# Editing an antibody Fv against a DUF306 domain-containing protein

Target, a DUF306 domain-containing protein: MKPLLALGLLAAALAGCAGKPVQLETERTYSVEWIGERPLIDNSHLTIILGEDGRAYGNAGCNHWFASYTRDGDKLSFSDAGSTRKMCAPALMEQENRFLQSLTTIERWDISPIDQLRLWPASGKPIRLWPDK

Starting Fv (heavy chain H: and light chain L:, each numbered sequentially): VH: EVQLVQSGAEVKKPGASVKVSCKASGYTSTGYLMHWVRQAPGQGLEWIGGIFPDIGFPFYRRKFQGRVTMTADTSTSTVYMELSSLRSEDTAVYYCAREDPDTNVLMYWGQGTLVTVSS VL: DVQVTQSPSSLSASVGDRVTITCRSSESIYKNGYNDNLSWYLHKPGKAPQLLIYEATKLASGVPDRFSGSGSGTDFTLTISSLQPEDFATYYCQQEDNLRTTFGQGTKVEIK

Computed backbone of the complex, before any changes:
Amino acid sequence: MKPLLALGLLAAALAGCAGKPVQLETERTYSVEWIGERPLIDNSHLTIILGEDGRAYGNAGCNHWFASYTRDGDKLSFSDAGSTRKMCAPALMEQENRFLQSLTTIERWDISPIDQLRLWPASGKPIRLWPDK
Amino acid sequence: EVQLVQSGAEVKKPGASVKVSCKASGYTSTGYLMHWVRQAPGQGLEWIGGIFPDIGFPFYRRKFQGRVTMTADTSTSTVYMELSSLRSEDTAVYYCAREDPDTNVLMYWGQGTLVTVSS
Amino acid sequence: DVQVTQSPSSLSASVGDRVTITCRSSESIYKNGYNDNLSWYLHKPGKAPQLLIYEATKLASGVPDRFSGSGSGTDFTLTISSLQPEDFATYYCQQEDNLRTTFGQGTKVEIK
């Protein structure tokens, strides 16, 4: 009888409307937690914002940073990265340089099982970020 | 030392656009940020956005996104701010301000450009 | 966006008075391992704003030391230890976070 198939399809449709998965959003601030194998040093804050116009920017700990980016589905890449030139403590400057260099290696993104944004190089550990509240 | 000289006052009708220029002189360095700030009559200072002139990278306050365009001409050391779809509340003095690249503070300010939007 | 709110909106004072102006941000702006990215400006009609204090506590070059800044995180204060005739003006705090900047609504310091 046709009603059982219709009920099954309705149940599947209702289940399909359940969660709103975390997405990579433009104009949203993401705070870095890890750069590859290393967590951020104490008292540092690094951020990524993806602009709607293909420009990315944020804070690299000491300096403002900026880059161009492209996104196609789960593919993500950054180019032409630069920063302002303020001098800060050596540990913060070393982390900032490592962050900016890691951006040039990114090829894709995903969302982890705990809803963390991950930016992946071809090999090695990702940049891991949380969206700001 | 560093001087920022802005274009002259403008009178515009609602719905028009205005383009204000800001020319730097006295000292030229790479890597500086140029900002635009306005003050409407009886109001406080309001940040509009800024630009990295060397690479033409603008960033805007969300309130102005879609109505403002900032550009630079590095050959003339000039930055431009264009505001479209003008309304009477856009009547203000518009300032350019340059960050000091070693401290990131708004150290140098232009003289201001009065833009009047009236019917 | 991070919002900054100044208090009071205006005050009346006499030459020689100690004046205190506060600025509160909607979020902590202590994010980059240094003093907060908060500045104070003096503004008079018909003139460009003048930087007084940067990084919450640092006195700008050429600014008299009767001006001082204090605070961190969300609460900041500008103090004028002995008000002078040239100090009657409107004062603004300014924060920056991720290239985005916000000014407070201003505090007008008027002669009593």

All structures and outcomes here are computed predictions, untested by experiment.

## Trial 1: L:Glu96 to Asn

In CDR-L3, L:Glu96 rests against target His64 and hydrogen-bonds to it. What happens with a shorter, neutral Asn?

Predicted affinity is essentially unchanged, so the starting design remains the baseline. Asn still touches His64 and bonds to it through the backbone, suggesting that the negative charge is dispensable.

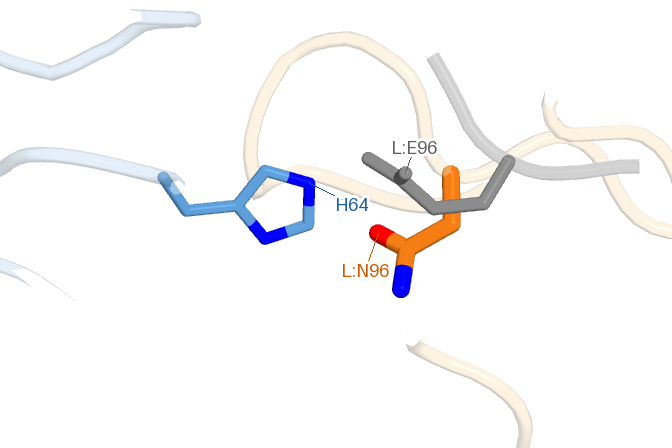
L:Glu96 to Asn beside target His64, with the old side chain gray, the new one orange and the target blue. The close-ups each come from a single predicted structure, whose polar contacts are dashed; only those that persist from model to model count as bonds in the text.

## Trial 2: L:Lys31 to Glu and L:Asn98 to Asp

L:Lys31 in CDR-L1 touches target His45. L:Asn98 in CDR-L3 contacts target Ile49 and hydrogen-bonds to Thr47 and the Asn59 backbone. How do Glu and Asp fare in their places?

The calculation disfavors the pair. No reliable pose emerges, so contacts cannot explain why, though the shift toward negative charge may contribute.

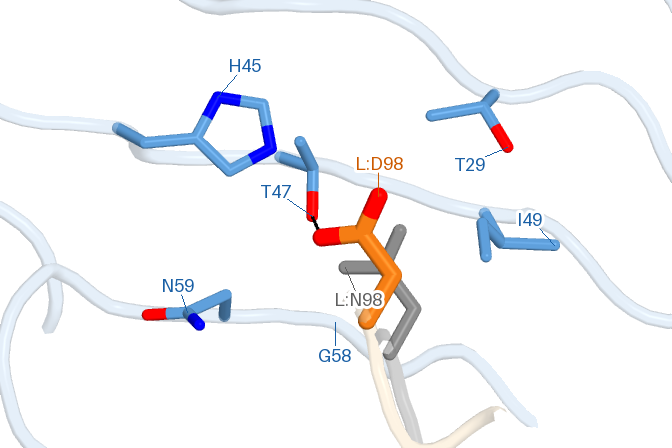
L:Asn98 to Asp near target Thr47, Ile49 and Asn59.

## Trial 3: L:Lys31 to Ile and L:Asn98 to Asp

What if L:Lys31, beside target His45, instead becomes a hydrophobic Ile, again with Asp replacing L:Asn98?

This variant also comes out behind in the prediction, with no dependable pose. The shared Asp is a suspect, but both trials also remove the Lys.

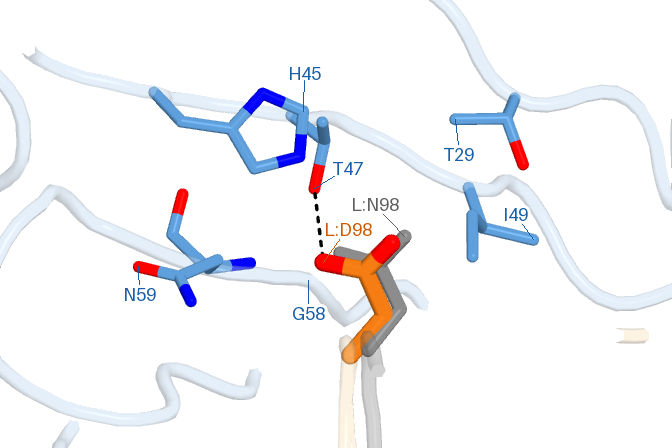
L:Asn98 to Asp among target His45, Thr47, Ile49 and Asn59.

## Trial 4: L:Glu96 to Ser and L:Thr101 to Tyr

Within CDR-L3, L:Glu96 bonds to target His64, while L:Thr101 has no steady target contact. What comes of shrinking the first to Ser and enlarging the second to Tyr?

Predicted affinity rises, and the pair enters the baseline. Ser only grazes His64, while Tyr takes up a hydrogen bond to it. Nearby, L:Asp97 gains bonds to target His45 and Asn59. Ser may make room for Tyr, but this trial cannot separate their effects.

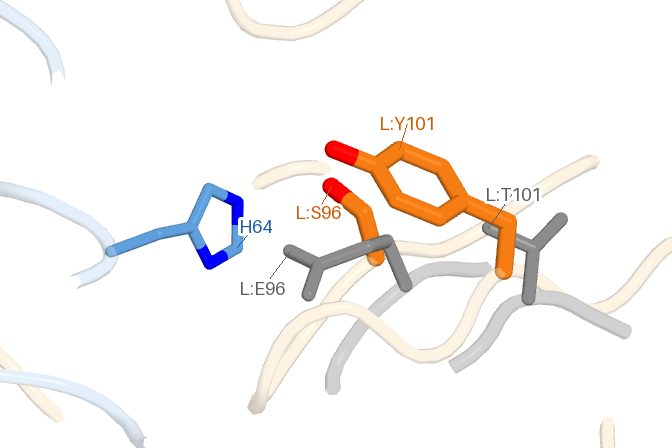
L:Glu96 to Ser and L:Thr101 to Tyr around target His64.

## Trial 5: L:Ala56 to Ile

L:Ala56 in CDR-L2 makes no lasting contact with the target. Does a bulkier Ile matter here?

The variant is expected to be a stronger binder and becomes the baseline. Ile makes no steady contact either, but L:Asn32 gains a hydrogen bond to the target Asn43 backbone, and L:Tyr34 gains contacts with target Lys86 and Cys88. The effect is presumably indirect, perhaps through the positioning of CDR-L1.

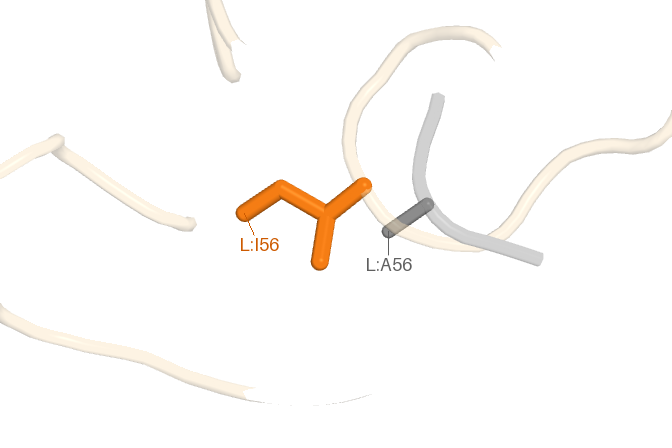
L:Ala56 to Ile, with no target residue close enough to draw.

## Trial 6: L:Asn98 to Asp and L:Arg100 to Lys

In CDR-L3, L:Asn98 bonds to target Thr47 and Asn59, and L:Arg100 forms a salt bridge with target Glu27; both touch target Ile49. How do their close relatives Asp and Lys compare?

Predicted affinity falls. Asp keeps the hydrogen bonds, but Lys loses the salt bridge and merely brushes the target. This suggests that Arg's reach and broad charged tip matter, although Asp is not cleared.

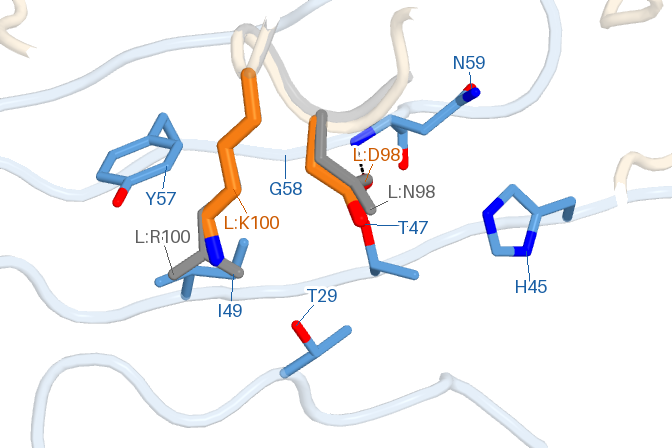
L:Asn98 to Asp and L:Arg100 to Lys near target Thr47, Ile49 and Tyr57.

## Trial 7: L:Asn37 to Gln and L:Asp97 to His

L:Asn37 in CDR-L1 lightly touches target Asn59 and His64, and L:Asp97 in CDR-L3 hydrogen-bonds to target His45 and Asn59. What do the larger Gln and His do?

The pair is disfavored by the calculation. Gln has no steady contact, and the new His only skims target His45. Losing Asp's compact hydrogen-bond acceptor is a plausible cause.

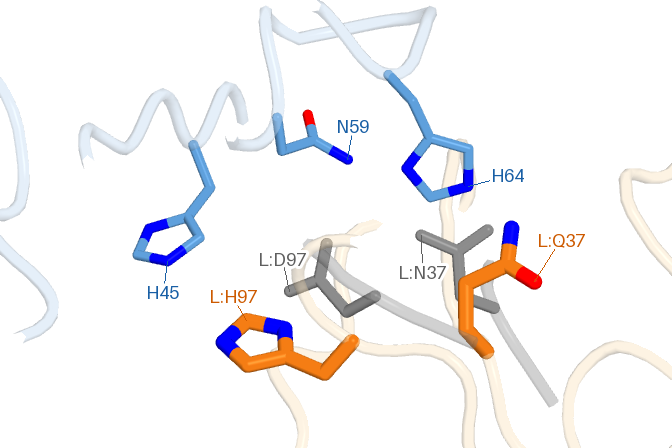
L:Asp97 to His and L:Asn37 to Gln with target His45, Asn59 and His64.

## Trial 8: L:Asn35 to Leu and L:Asn98 to Gly

L:Asn35 in CDR-L1 hydrogen-bonds to target Asn59 and the Gly61 backbone, while L:Asn98 bonds to target Thr47 and the Asn59 backbone. What follows when they become Leu and Gly?

Predicted affinity falls sharply, and no trustworthy pose is found. Neither replacement can form side-chain hydrogen bonds, which probably weakens the polar network around target Asn59. Each edit's share is unknown.

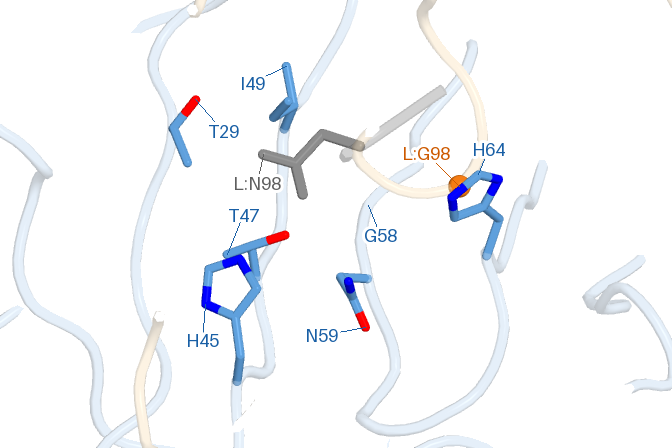
L:Asn98 to Gly, laid onto the baseline's pose, near target Thr47, Ile49 and Asn59.

## Trial 9: H:Phe57 to Ile and L:Tyr30 to Asp

H:Phe57 in CDR-H2 lies against target Arg55, Phe66 and Ala67, and L:Tyr30 in CDR-L1 against target Ser44 and His45. How does the design respond to Ile and Asp there?

It comes out behind in the prediction. Ile retains only Arg55, and Asp just reaches target Asn43. The broad aromatic rings likely cover surface that these smaller side chains cannot.

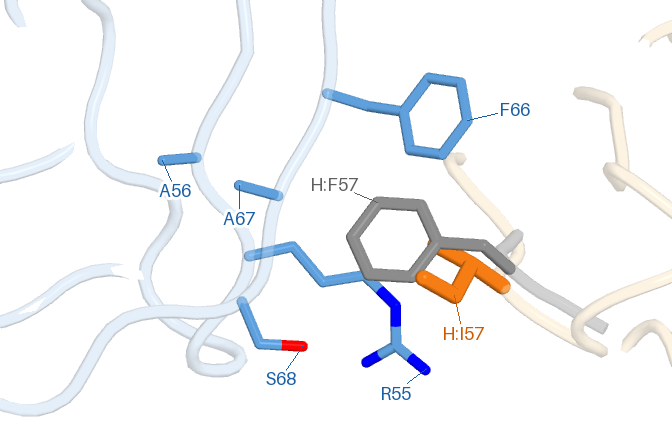
H:Phe57 to Ile beside target Arg55, Phe66 and Ala67.

## Trial 10: L:Asn37 to Arg and L:Leu99 to Pro

L:Asn37 grazes target Asn59 and His64, while L:Leu99 in CDR-L3 nestles against target Tyr57 and His64. What do a long Arg and a rigid Pro bring?

A weaker binder is expected. Arg bonds to the target Cys62 backbone and Pro keeps Leu's partners, but L:Asp97 loses its bond to target His45, and L:Asn98 lets go of target Thr47 and Ile49. Pro may distort the loop that positions these neighbors.

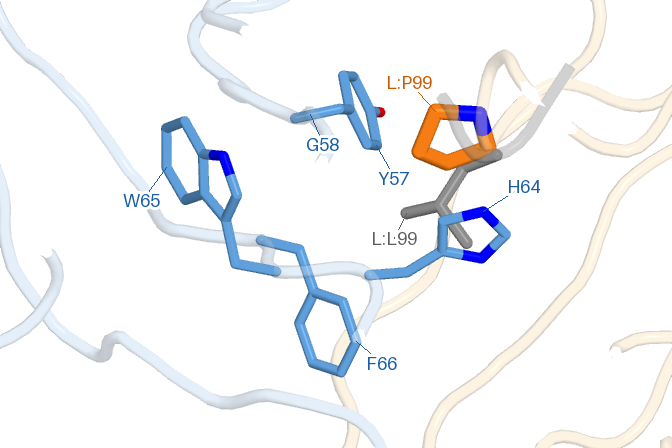
L:Leu99 to Pro near target Tyr57, Gly58 and His64.

## Trial 11: L:Asp97 to Gly and L:Leu99 to Phe

L:Asp97 bonds to target His45 and Asn59, and L:Leu99 touches target Tyr57 and His64. What if they become Gly and Phe?

The calculation disfavors this combination. Phe extends its contacts to target Trp65 and Phe66, but Gly holds no steady contact. As in trial 7, losing Asp's hydrogen bonds may be the cost, here apparently not repaid by wider packing.

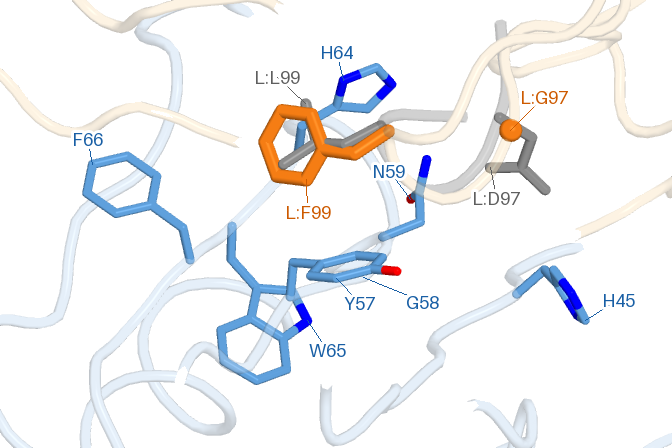
L:Leu99 to Phe and L:Asp97 to Gly with target His45, Tyr57, His64 and Phe66.

## Trial 12: H:Asn104 to Tyr and L:Asn32 to Leu

H:Asn104 in CDR-H3 touches target Thr84, and L:Asn32 in CDR-L1 bonds to the target Asn43 backbone. How do the less polar Tyr and Leu fare?

Predicted affinity falls. Tyr reaches target Cys62, His64 and Lys86, and Leu holds Asn43 through a backbone bond. Elsewhere, backbone bonds from H:Pro58 to target Arg55 and from L:Ser96 to target His64 disappear, as does L:Glu55's salt bridge with target Lys86. The added bulk may displace existing contacts.

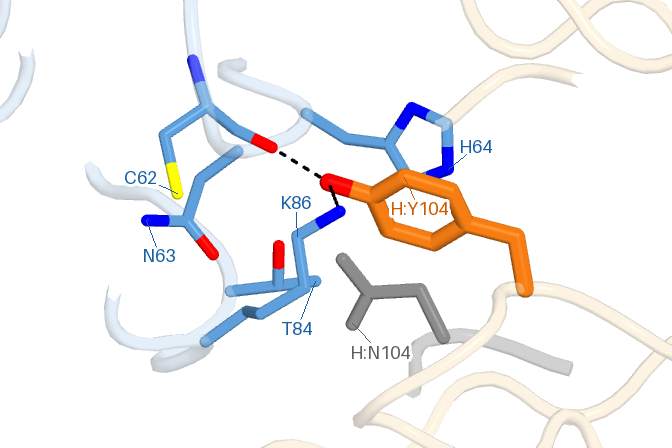
H:Asn104 to Tyr among target Cys62, His64, Thr84 and Lys86.

## Trial 13: H:Gly31 to Glu and H:Ile55 to Asn

H:Gly31 in CDR-H1 has no steady target contact, and H:Ile55 in CDR-H2 leans on target Phe66. What is the effect of an acidic Glu and a polar Asn?

The pair comes out ahead in the prediction and joins the baseline. Glu lies against target Arg85, Asn keeps the Phe66 contact, and framework residue H:Arg62 gains a salt bridge with target Glu52. Opposite charges may help at Arg85, though no salt bridge appears there and neither edit is tested alone.

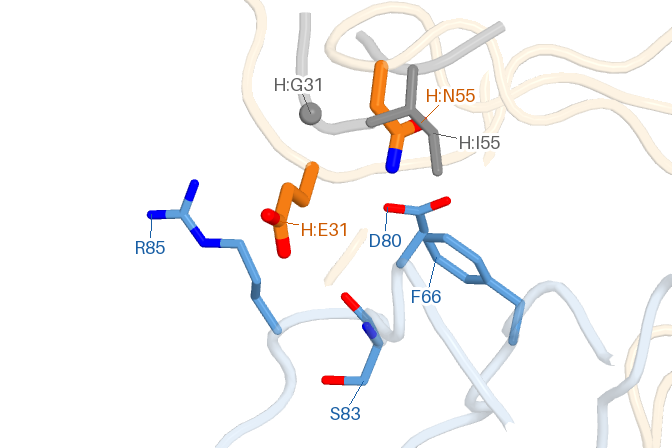
H:Ile55 to Asn and H:Gly31 to Glu near target Phe66 and Arg85.

## Trial 14: L:Tyr101 to Leu

L:Tyr101 in CDR-L3 hydrogen-bonds to target His64. What happens with Leu as the only edit?

The variant is expected to be a weaker binder. Leu makes no lasting target contact, and L:Asn35 loses its bond to target Asn59. Tyr's length and hydroxyl probably let it reach a partner that neither Thr nor Leu engages.

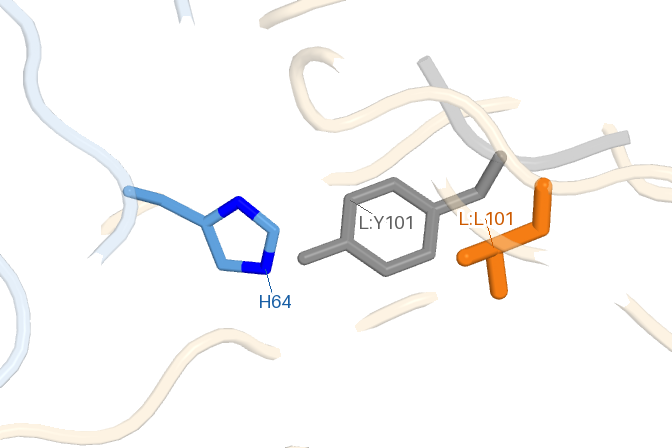
L:Tyr101 to Leu beside target His64.

## Trial 15: L:Asn35 to Phe

L:Asn35 in CDR-L1 now touches target His45 as well as bonding to Asn59 and the Gly61 backbone. How does an aromatic Phe compare?

It comes out far behind in the prediction. Phe spreads over target Asn59 and Gly61 through His64 without hydrogen-bonding, and L:Asp97 loses its bond to target His45. The ring probably covers polar groups without satisfying them, which would also fit Leu in trial 8.

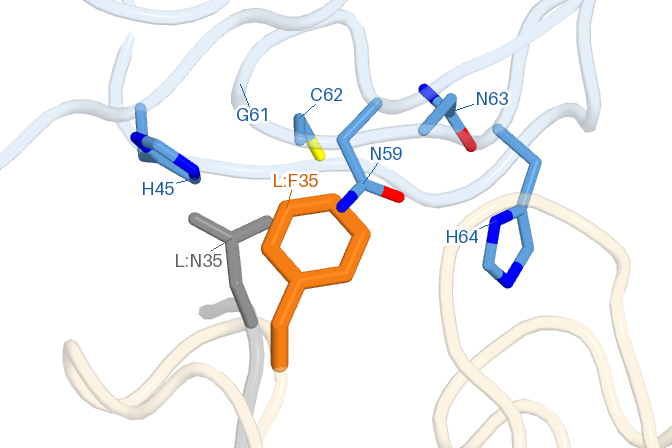
L:Asn35 to Phe among target His45, Asn59, Gly61 and His64.

## The resulting design and what the target wants

The best design is that of trial 13, carrying L:Glu96 to Ser, L:Thr101 to Tyr, L:Ala56 to Ile, H:Gly31 to Glu and H:Ile55 to Asn. It is strongly favored over the start by the calculation, with moderate confidence in the modelled interface.

Final Fv: VH: EVQLVQSGAEVKKPGASVKVSCKASGYTSTEYLMHWVRQAPGQGLEWIGGIFPDNGFPFYRRKFQGRVTMTADTSTSTVYMELSSLRSEDTAVYYCAREDPDTNVLMYWGQGTLVTVSS VL: DVQVTQSPSSLSASVGDRVTITCRSSESIYKNGYNDNLSWYLHKPGKAPQLLIYEITKLASGVPDRFSGSGSGTDFTLTISSLQPEDFATYYCQQSDNLRYTFGQGTKVEIK

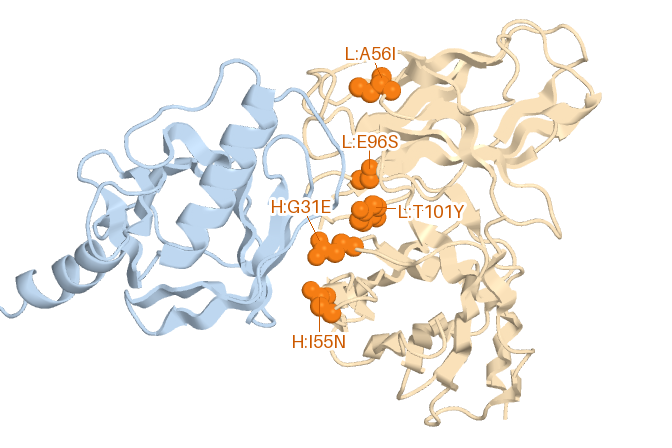
The whole final complex, with the target pale blue, the binder pale orange and side chains that differ from the start as orange spheres.

The predictions favor a hydrogen-bond network from CDR-L1 and CDR-L3 around target His45, Asn59 and His64. Single edits give the firmest support: a small polar amide at L:Asn35, a long hydrogen-bonding aromatic at L:Tyr101, and Ile over Ala at L:56, away from direct contact.

Paired edits suggest keeping the compact polar groups of L:Asp97 and L:Asn98, the hydrophobic L:Leu99 against target Tyr57, L:Arg100 opposite target Glu27, and the rings of H:Phe57 and L:Tyr30. Small L:Ser96, acidic H:Glu31 and polar H:Asn55 belong to favored pairs.

The predictions argue against hydrophobic side chains at L:35 and, less directly, against Gly or Pro in the middle of CDR-L3. Extra packing is disfavored when it comes at the cost of established hydrogen bonds.